An arginine on a strand of the target stands out at this site, where the starting binder meets it with both an aromatic ring and acidic side chains. The target is a beta-hydroxyacyl-ACP dehydratase from Bacteroidales, and the binder is a 79-residue miniprotein. Every structure and binding effect described here is predicted by computation, not measured.

Target sequence: MNREQIMQVLPHRAPMLLVDSIEPQPDGSVLACYTVPEKPFFCEGHFPGNPIVPGVILCEMMAQSCCMLFADAFKENLLVYRSMDQVKFRAEVHPCDTCEIHARLVEHKGSVYMCDVNLSVEGKRCAQGRITLAAVPR

Starting binder: GPPPPVLSAFIEEDENGDPYIEALIDDPATRTTAVREVPVEPGEDPYEKAREVAREFAKEYEKKHGVKVFILLSKAMNQ

Predicted structure:
Amino acid sequence: MNREQIMQVLPHRAPMLLVDSIEPQPDGSVLACYTVPEKPFFCEGHFPGNPIVPGVILCEMMAQSCCMLFADAFKENLLVYRSMDQVKFRAEVHPCDTCEIHARLVEHKGSVYMCDVNLSVEGKRCAQGRITLAAVPR
Amino acid sequence: GPPPPVLSAFIEEDENGDPYIEALIDDPATRTTAVREVPVEPGEDPYEKAREVAREFAKEYEKKHGVKVFILLSKAMNQ
């Protein structure tokens, strides 16, 4: 899926659409890509002379990638955060880095979805966690 | 049925800053994660080493457990 196709499923728009492409994998997981802009708004002041993508933005990237696992659910529902668990930040991400996000469903009970996510840049793991989402009727 | 095992591989650094490959096979049928850590020797390309480790680990796991392992590598690893 490219950005235009993703925008038909996700409600997010620039500058908070943090995914460029999503590819389904043979195991049912997804591999998403996002290239950080050269001058991203989320690095203004973070930090002067040393732009680093804030950890919370990495979490949002991972969450947007995870939500694409359930495109049919988005037709009738919004997926909203319930929690994030076991979040680890292992390396910095900088402007112009291309992030690869792997997301997979761990558990689905009723309207609640639990997903494992990780984010890497050039093969180096930068962030990981477990995201719990809830489907809420529009 | 349960999804198949998936191998992921990453380039990591130890306490001294020396590179190594960490490969993980998550197997949902057994609810286990197998891990292999292999140093990158001086002069080796870490991306080529990651591909090599991934193929070897996947093949060994497939032979031992009688399953197909899907290898999921980053684009940088030329997969």

That arginine is Arg125. The binder's first strand runs beside the target's Gly123 and Lys124, while its loops reach the target's Pro26, Glu100 and His102. All replacements are in the binder, each made on the running best and judged against it.

What does replacing lysine 75 with arginine do to binding? It is predicted to impair it. This loop lysine packs against the target's Glu100 and hydrogen-bonds to it through the backbone. Arginine keeps the charge but yields no reliable pose, so charge alone seems insufficient.

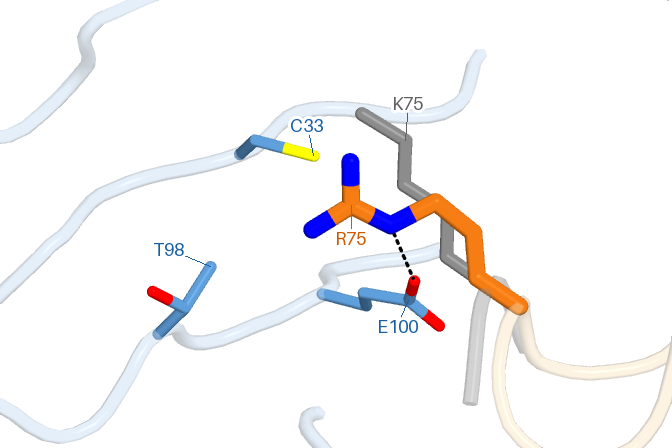
Lysine 75 to arginine near the target's Thr98 and Glu100, with the old side chain gray, the new one orange and target residues blue. Here and below, any dashes link polar atoms that lie close in one sampled model; the text goes by what most predictions agree on, which may be fewer bonds.

If only improved binding counts, does phenylalanine 70 to tyrosine qualify? It does: predicted binding rises, and the replacement is kept. Both rings rest on the target's Pro26 from a binder loop, a familiar pairing of aromatic face and proline. No new contact explains the gain.

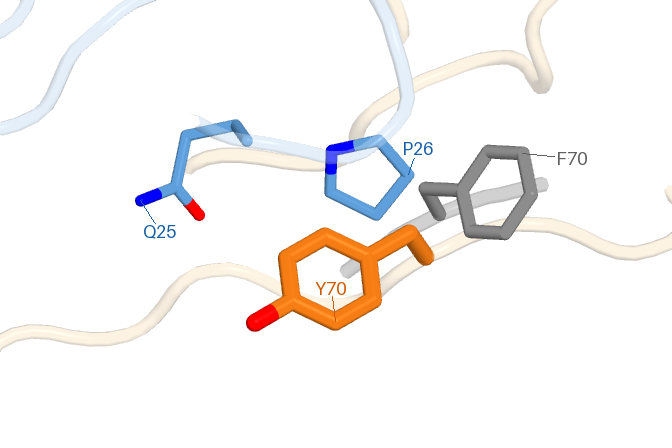
Phenylalanine 70 to tyrosine, beside the target's Gln25 and Pro26.

Were the binder to carry tyrosine 70 to glutamate, how would it fare? Far worse than the running best, by prediction. The ring on the target's Pro26 is gone, and no dependable pose remains. A charged carboxylate is presumably a poor cover for proline.

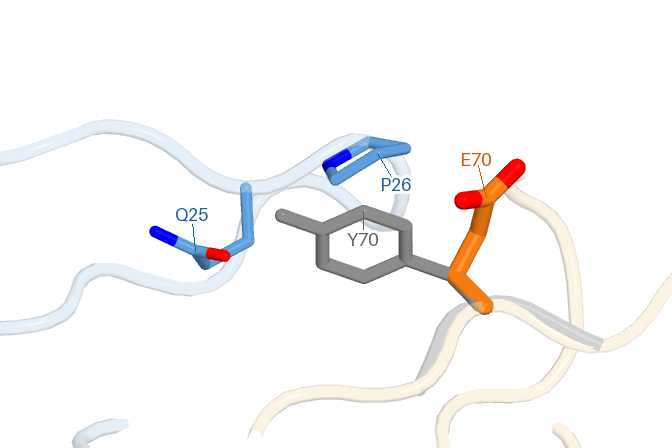
Tyrosine 70 to glutamate, laid onto the earlier pose near the target's Gln25 and Pro26.

Is phenylalanine 10 to glutamine likely to gain or lose affinity? It is expected to lose a great deal. From the first strand, the ring lies across the target's Asn118, Ser120 and Arg125. The glutamine variant cannot be placed with confidence, suggesting that this polar patch needs a broad, flat partner.

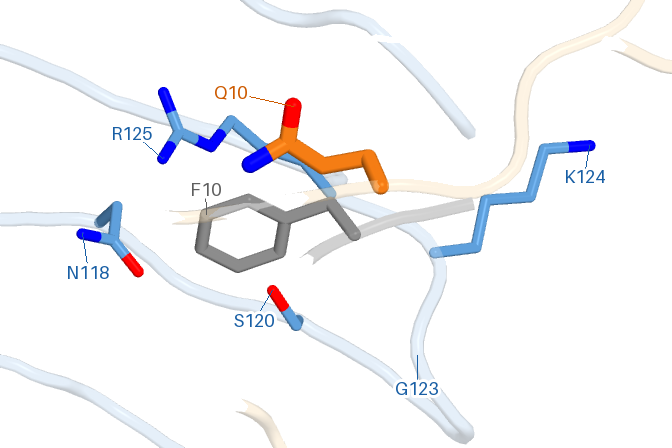
Phenylalanine 10 to glutamine, with the target's Asn118, Ser120 and Arg125.

Is the variant with phenylalanine 10 to tyrosine predicted to be the better binder? Yes, and it becomes the running best. Tyrosine covers the same target residues. Beside it, the binder's Ile11 gains packing on the target's Gly123 and a backbone hydrogen bond with Arg125, and the binder's Glu12 now touches the target's Arg90. The strand may be seating more closely.

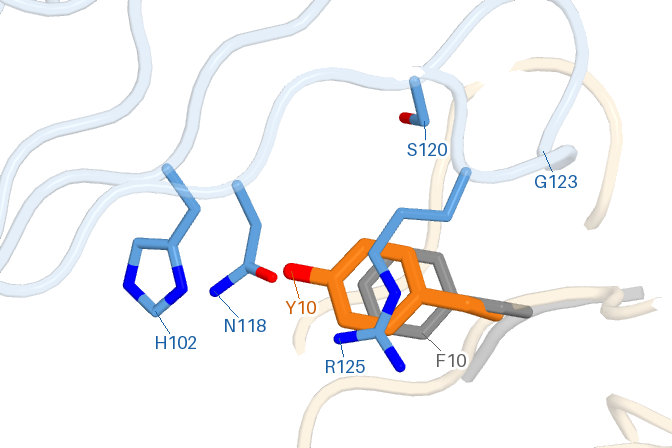
Phenylalanine 10 to tyrosine, with the target's Asn118, Ser120, Gly123 and Arg125.

How does tyrosine 10 to asparagine affect binding? Predicted binding falls sharply, and the pose becomes uncertain. Like glutamine, this amide probably cannot replace a ring spanning the target's Asn118, Ser120 and Arg125.

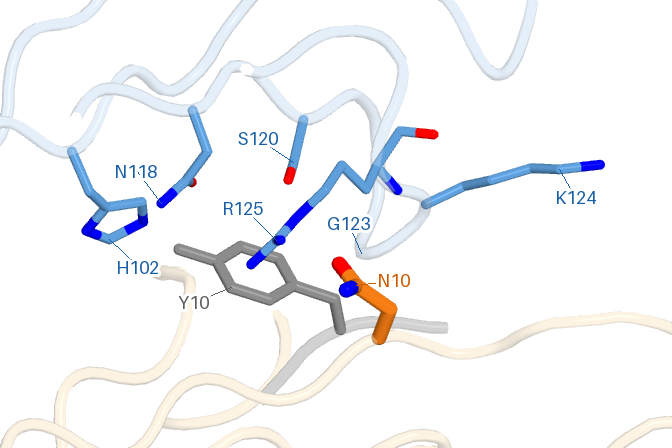
Tyrosine 10 to asparagine, near the target's Asn118, Ser120 and Arg125.

Do glutamate 13 to tyrosine, arginine 55 to glutamate and leucine 72 to isoleucine together make the cut? No, modelled binding drops steeply, with no trustworthy pose. In the running best, Glu13 forms a salt bridge with the target's Lys124, loop residue Leu72 packs on the target's Gln25 and His102, and Arg55, in the helix, has no lasting target contact. Losing the bridge could matter, but no replacement can be singled out.

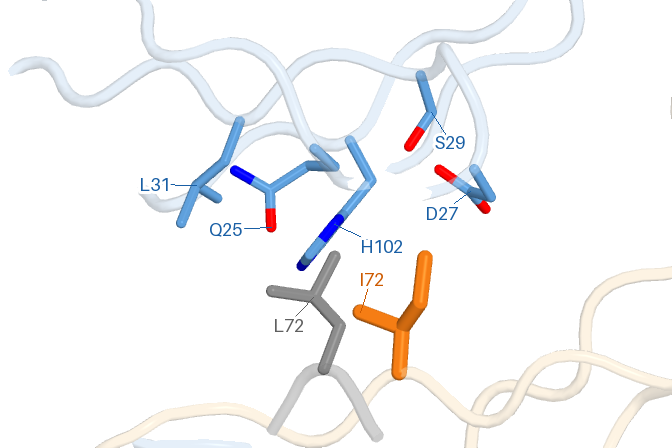
Leucine 72 to isoleucine, one of this variant's replacements, near the target's Gln25, Leu31 and His102.

How would a binder carrying isoleucine 11 to methionine fare? Much worse, the prediction says, and without a settled pose. Ile11 pairs its backbone with the target's Gly123 and Arg125 and packs on Gly123. Its beta-branched side chain favors strand geometry, which flexible methionine may support less well.

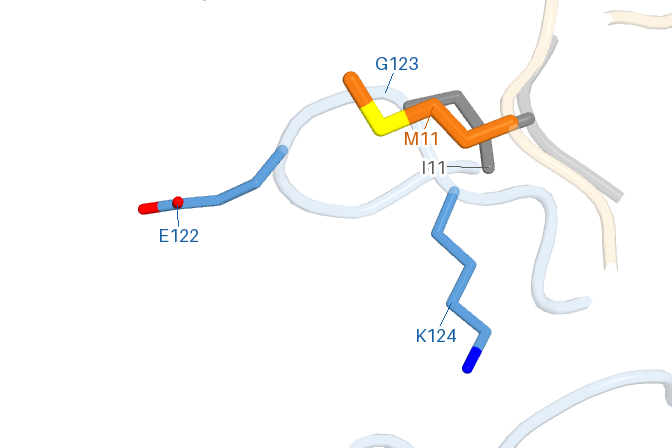
Isoleucine 11 to methionine, beside the target's Glu122, Gly123 and Lys124.

Does leucine 72 to tyrosine gain or lose affinity? It is predicted to lose heavily. Tyrosine still touches the target's Gln25 and His102, and adds packing and a hydrogen bond to Asp27. Yet the binder's Ile11 loses its packing on Gly123 and its backbone bond with Arg125, and Glu12 leaves the target's Arg90. The larger residue may shift the binder, buying a local bond at the strand's expense.

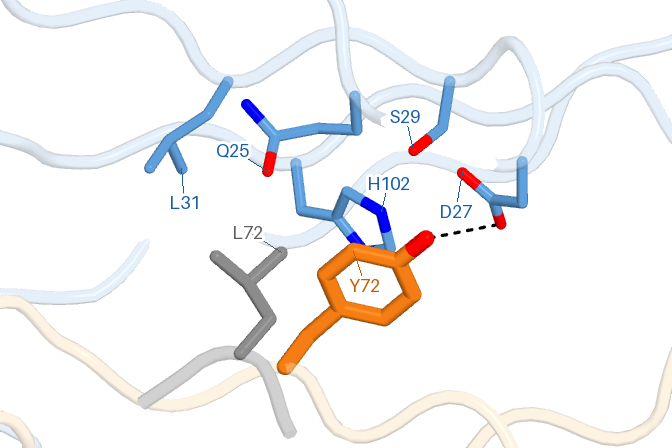
Leucine 72 to tyrosine, with the target's Gln25, Asp27 and His102.

Does isoleucine 11 to asparagine give the better binder? No, it is predicted to be far worse. The backbone bond with the target's Gly123 survives, but the packing there and the bond with Arg125 disappear. The binder's Glu12 and Tyr47 also stop packing on the target's Arg90 and Glu122, respectively. As with methionine, the loss of a strand-favoring side chain is a plausible cause.

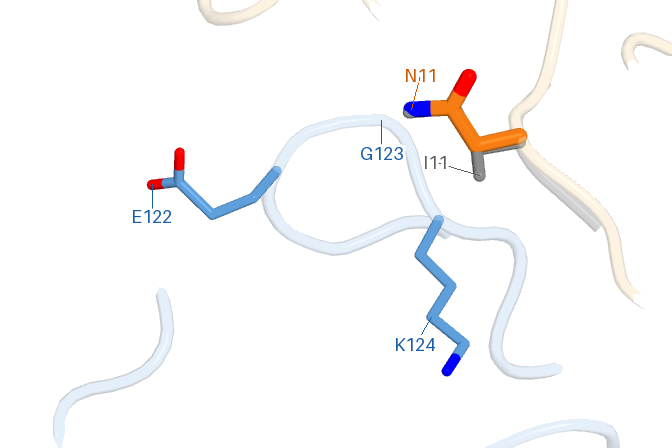
Isoleucine 11 to asparagine, beside the target's Glu122, Gly123 and Lys124.

What follows from replacing valine 6 with glutamine? Computed binding is greatly impaired. Like valine, glutamine packs on the target's Asp27 from the first strand, and it adds hydrogen bonds to Ser29 and His102. These contacts do not explain the loss, though taking an amide out of water can cost more than its bonds repay.

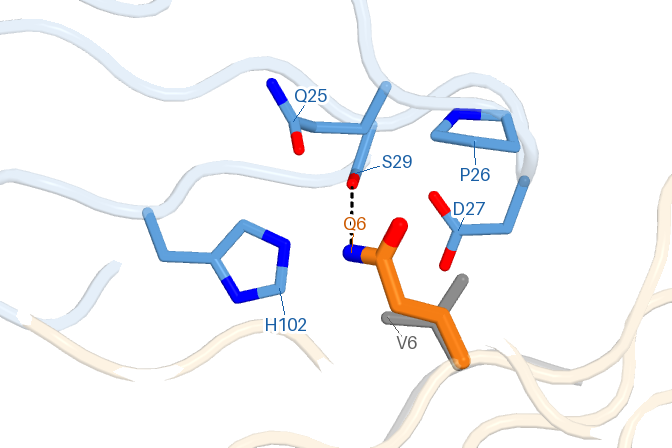
Valine 6 to glutamine, with the target's Asp27, Ser29 and His102.

Does glutamate 12 to aspartate qualify as an improvement? It does, with predicted binding going up, and it is carried forward. Either acid packs against the target's Arg90 and Arg125 and forms salt bridges with them. The partners are unchanged, but the shorter side chain may give up less freedom in reaching them.

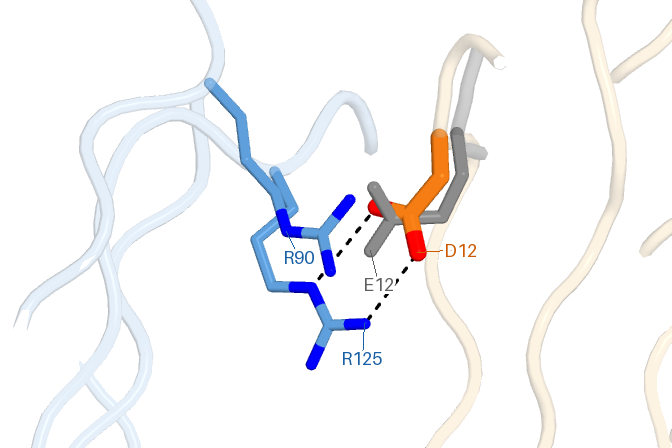
Glutamate 12 to aspartate, with the target's Arg90 and Arg125.

Were the binder to carry tyrosine 10 to glutamine, aspartate 12 to leucine and lysine 75 to isoleucine, how would it compare? It is expected to do far worse, and no firm pose emerges. The variant removes the ring on the target's Arg125, the acid bridging Arg90 and Arg125, and the lysine whose backbone bonds to Glu100. Glutamine at position 10 has already fared badly alone, but each replacement's share here is unknown.

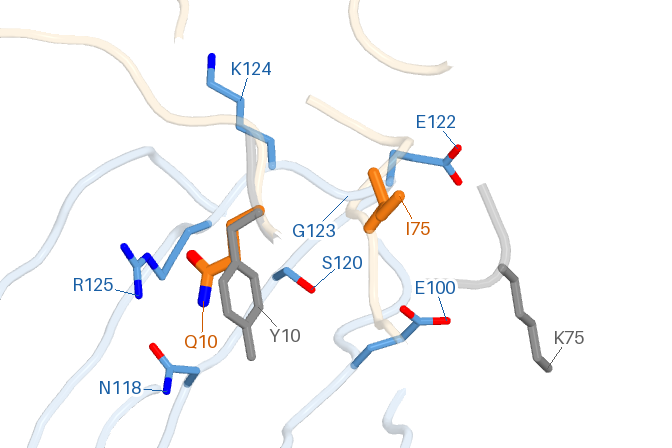
Tyrosine 10 to glutamine and lysine 75 to isoleucine, laid onto the earlier pose near the target's Glu100, Ser120 and Arg125.

Would leucine 72 to glutamate raise or lower affinity? The prediction is a large fall, with the pose left in doubt. Leucine offers a nonpolar surface to the target's Gln25 and His102, whereas glutamate would bring a charge near the acidic Asp27. Together with the tyrosine result, this suggests that both size and polarity matter.

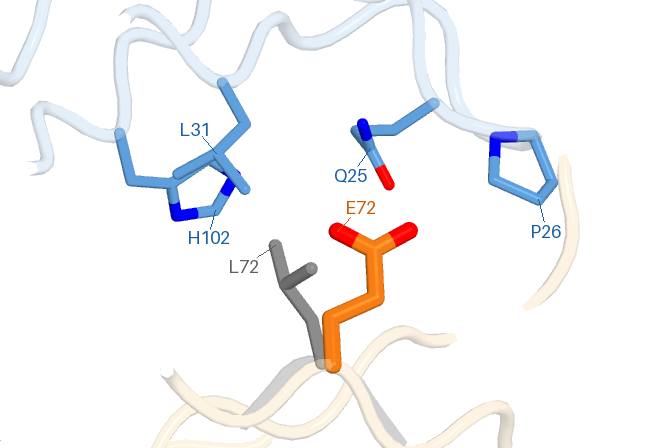
Leucine 72 to glutamate, laid onto the earlier pose near the target's Gln25, Leu31 and His102.

Is the binder with serine 8 to asparagine predicted to be stronger? No, much weaker, and it lacks a convincing pose. This first-strand serine only grazes the target's His102, so lost contact explains little. Asparagine may suit the strand or the available space poorly.

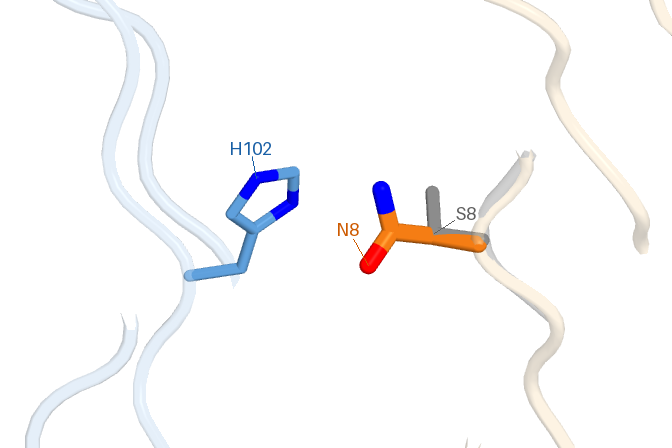
Serine 8 to asparagine, laid onto the earlier pose beside the target's His102.

What is the joint effect of proline 3 to phenylalanine, tyrosine 10 to tryptophan and lysine 75 to methionine? Predicted binding is severely impaired, and placement is unreliable. In the running best, Pro3 in the opening loop packs on the target's Asp27, Tyr10 covers the patch around Arg125, and Lys75 bonds to Glu100. Tryptophan might be too bulky, but this combination cannot establish that.

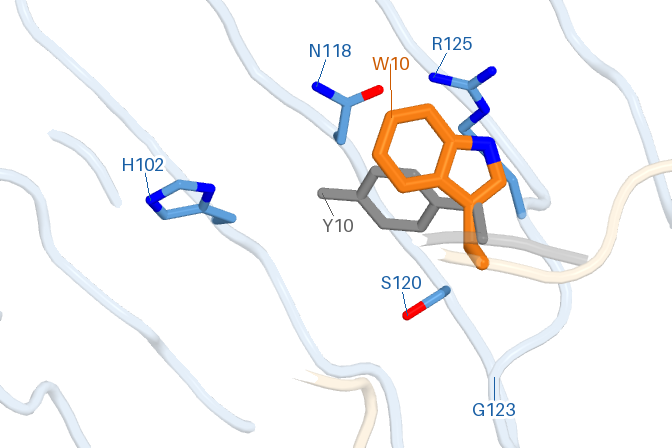
Tyrosine 10 to tryptophan, one of this variant's replacements, near the target's Asn118, Ser120 and Arg125.

Do valine 6 to leucine, serine 8 to threonine and glutamate 37 to lysine together clear the bar? They do: modelled binding improves, and all are kept. Leu6 retains the target's Asp27 and reaches His102, while Thr8 packs on that histidine where serine only brushed it. Position 37, in the third strand, makes no steady target contact either way. The binder's Leu72 trades His102 for the target's Leu31, and its Thr33 gains a hydrogen bond to the target's Arg104. Fuller packing around the histidine may help, though the credit belongs to the set.

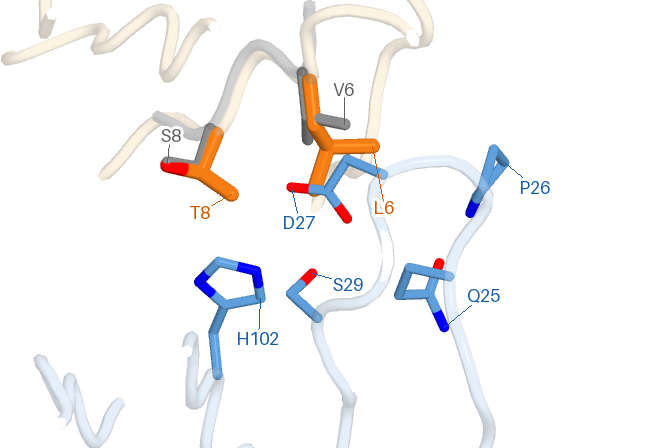
Valine 6 to leucine and serine 8 to threonine, with the target's Asp27, Ser29 and His102.

How would tyrosine 70 to glutamine, leucine 72 to phenylalanine and lysine 75 to tyrosine fare together? Far below the running best, by prediction, with no secure pose. The original residues meet the target at Pro26, at Gln25 and Leu31, and at Glu100, respectively. Losing the ring at 70 and adding bulk at 72 echo earlier losses, but their effects are not separated here.

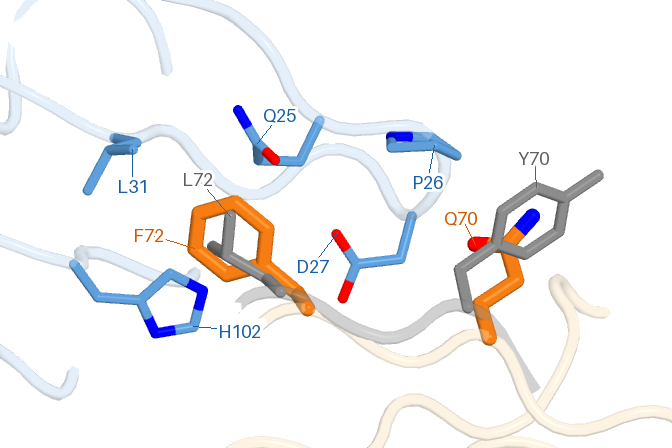
Leucine 72 to phenylalanine and tyrosine 70 to glutamine, near the target's Gln25, Pro26 and Leu31.

Is serine 74 to valine likely to gain or lose affinity? It is expected to lose substantially, and its pose is unresolved. This loop serine hydrogen-bonds to the backbone of the target's Gly123. Valine has no hydroxyl to offer and may also crowd the spot.

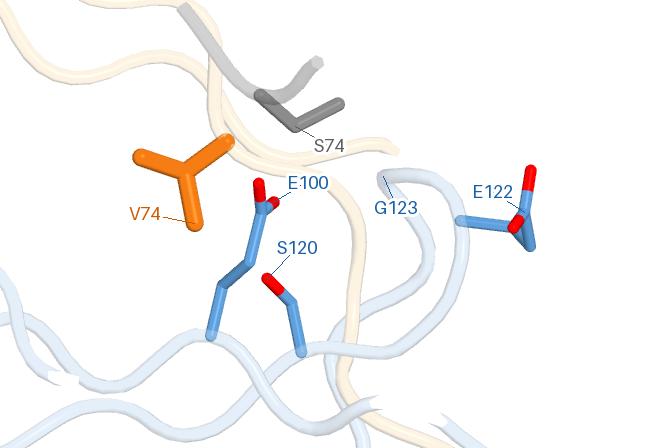
Serine 74 to valine, laid onto the earlier pose near the target's Glu122 and Gly123.

The best design overall carries Leu6, Thr8, Tyr10, Asp12, Lys37 and Tyr70. It is predicted to bind far better than the start, with a confidently modelled interface.

Final binder: GPPPPLLTAYIDEDENGDPYIEALIDDPATRTTAVRKVPVEPGEDPYEKAREVAREFAKEYEKKHGVKVYILLSKAMNQ

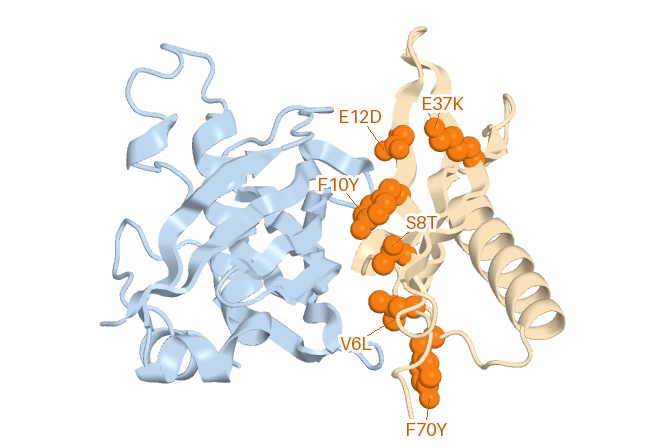
The final complex, with the target pale blue, the binder pale orange and side chains that differ from the start as orange spheres.

What, then, does this target want? The predictions favor a binder strand paired with the target's Gly123 and Arg125, carrying tyrosine at 10, isoleucine at 11 and a short acid at 12 to meet Arg90 and Arg125. The binder's Glu13, Glu22 and Asp26 supply salt bridges to the target's Lys124, Arg125 and Arg104, respectively, though none is tested alone. Around the target's His102, leucine at 6 and threonine at 8 are favored as part of a set. In the binder's final loop, the preference is for tyrosine at 70 against Pro26, leucine at 72, serine at 74 and lysine at 75.

The predictions disfavor amides at 6, 8, 10 and 11, methionine at 11, acids at 70 and 72, tyrosine at 72, valine at 74 and arginine at 75. They reward modest changes that preserve the strand pairing, and an added hydrogen bond is no guarantee of a gain.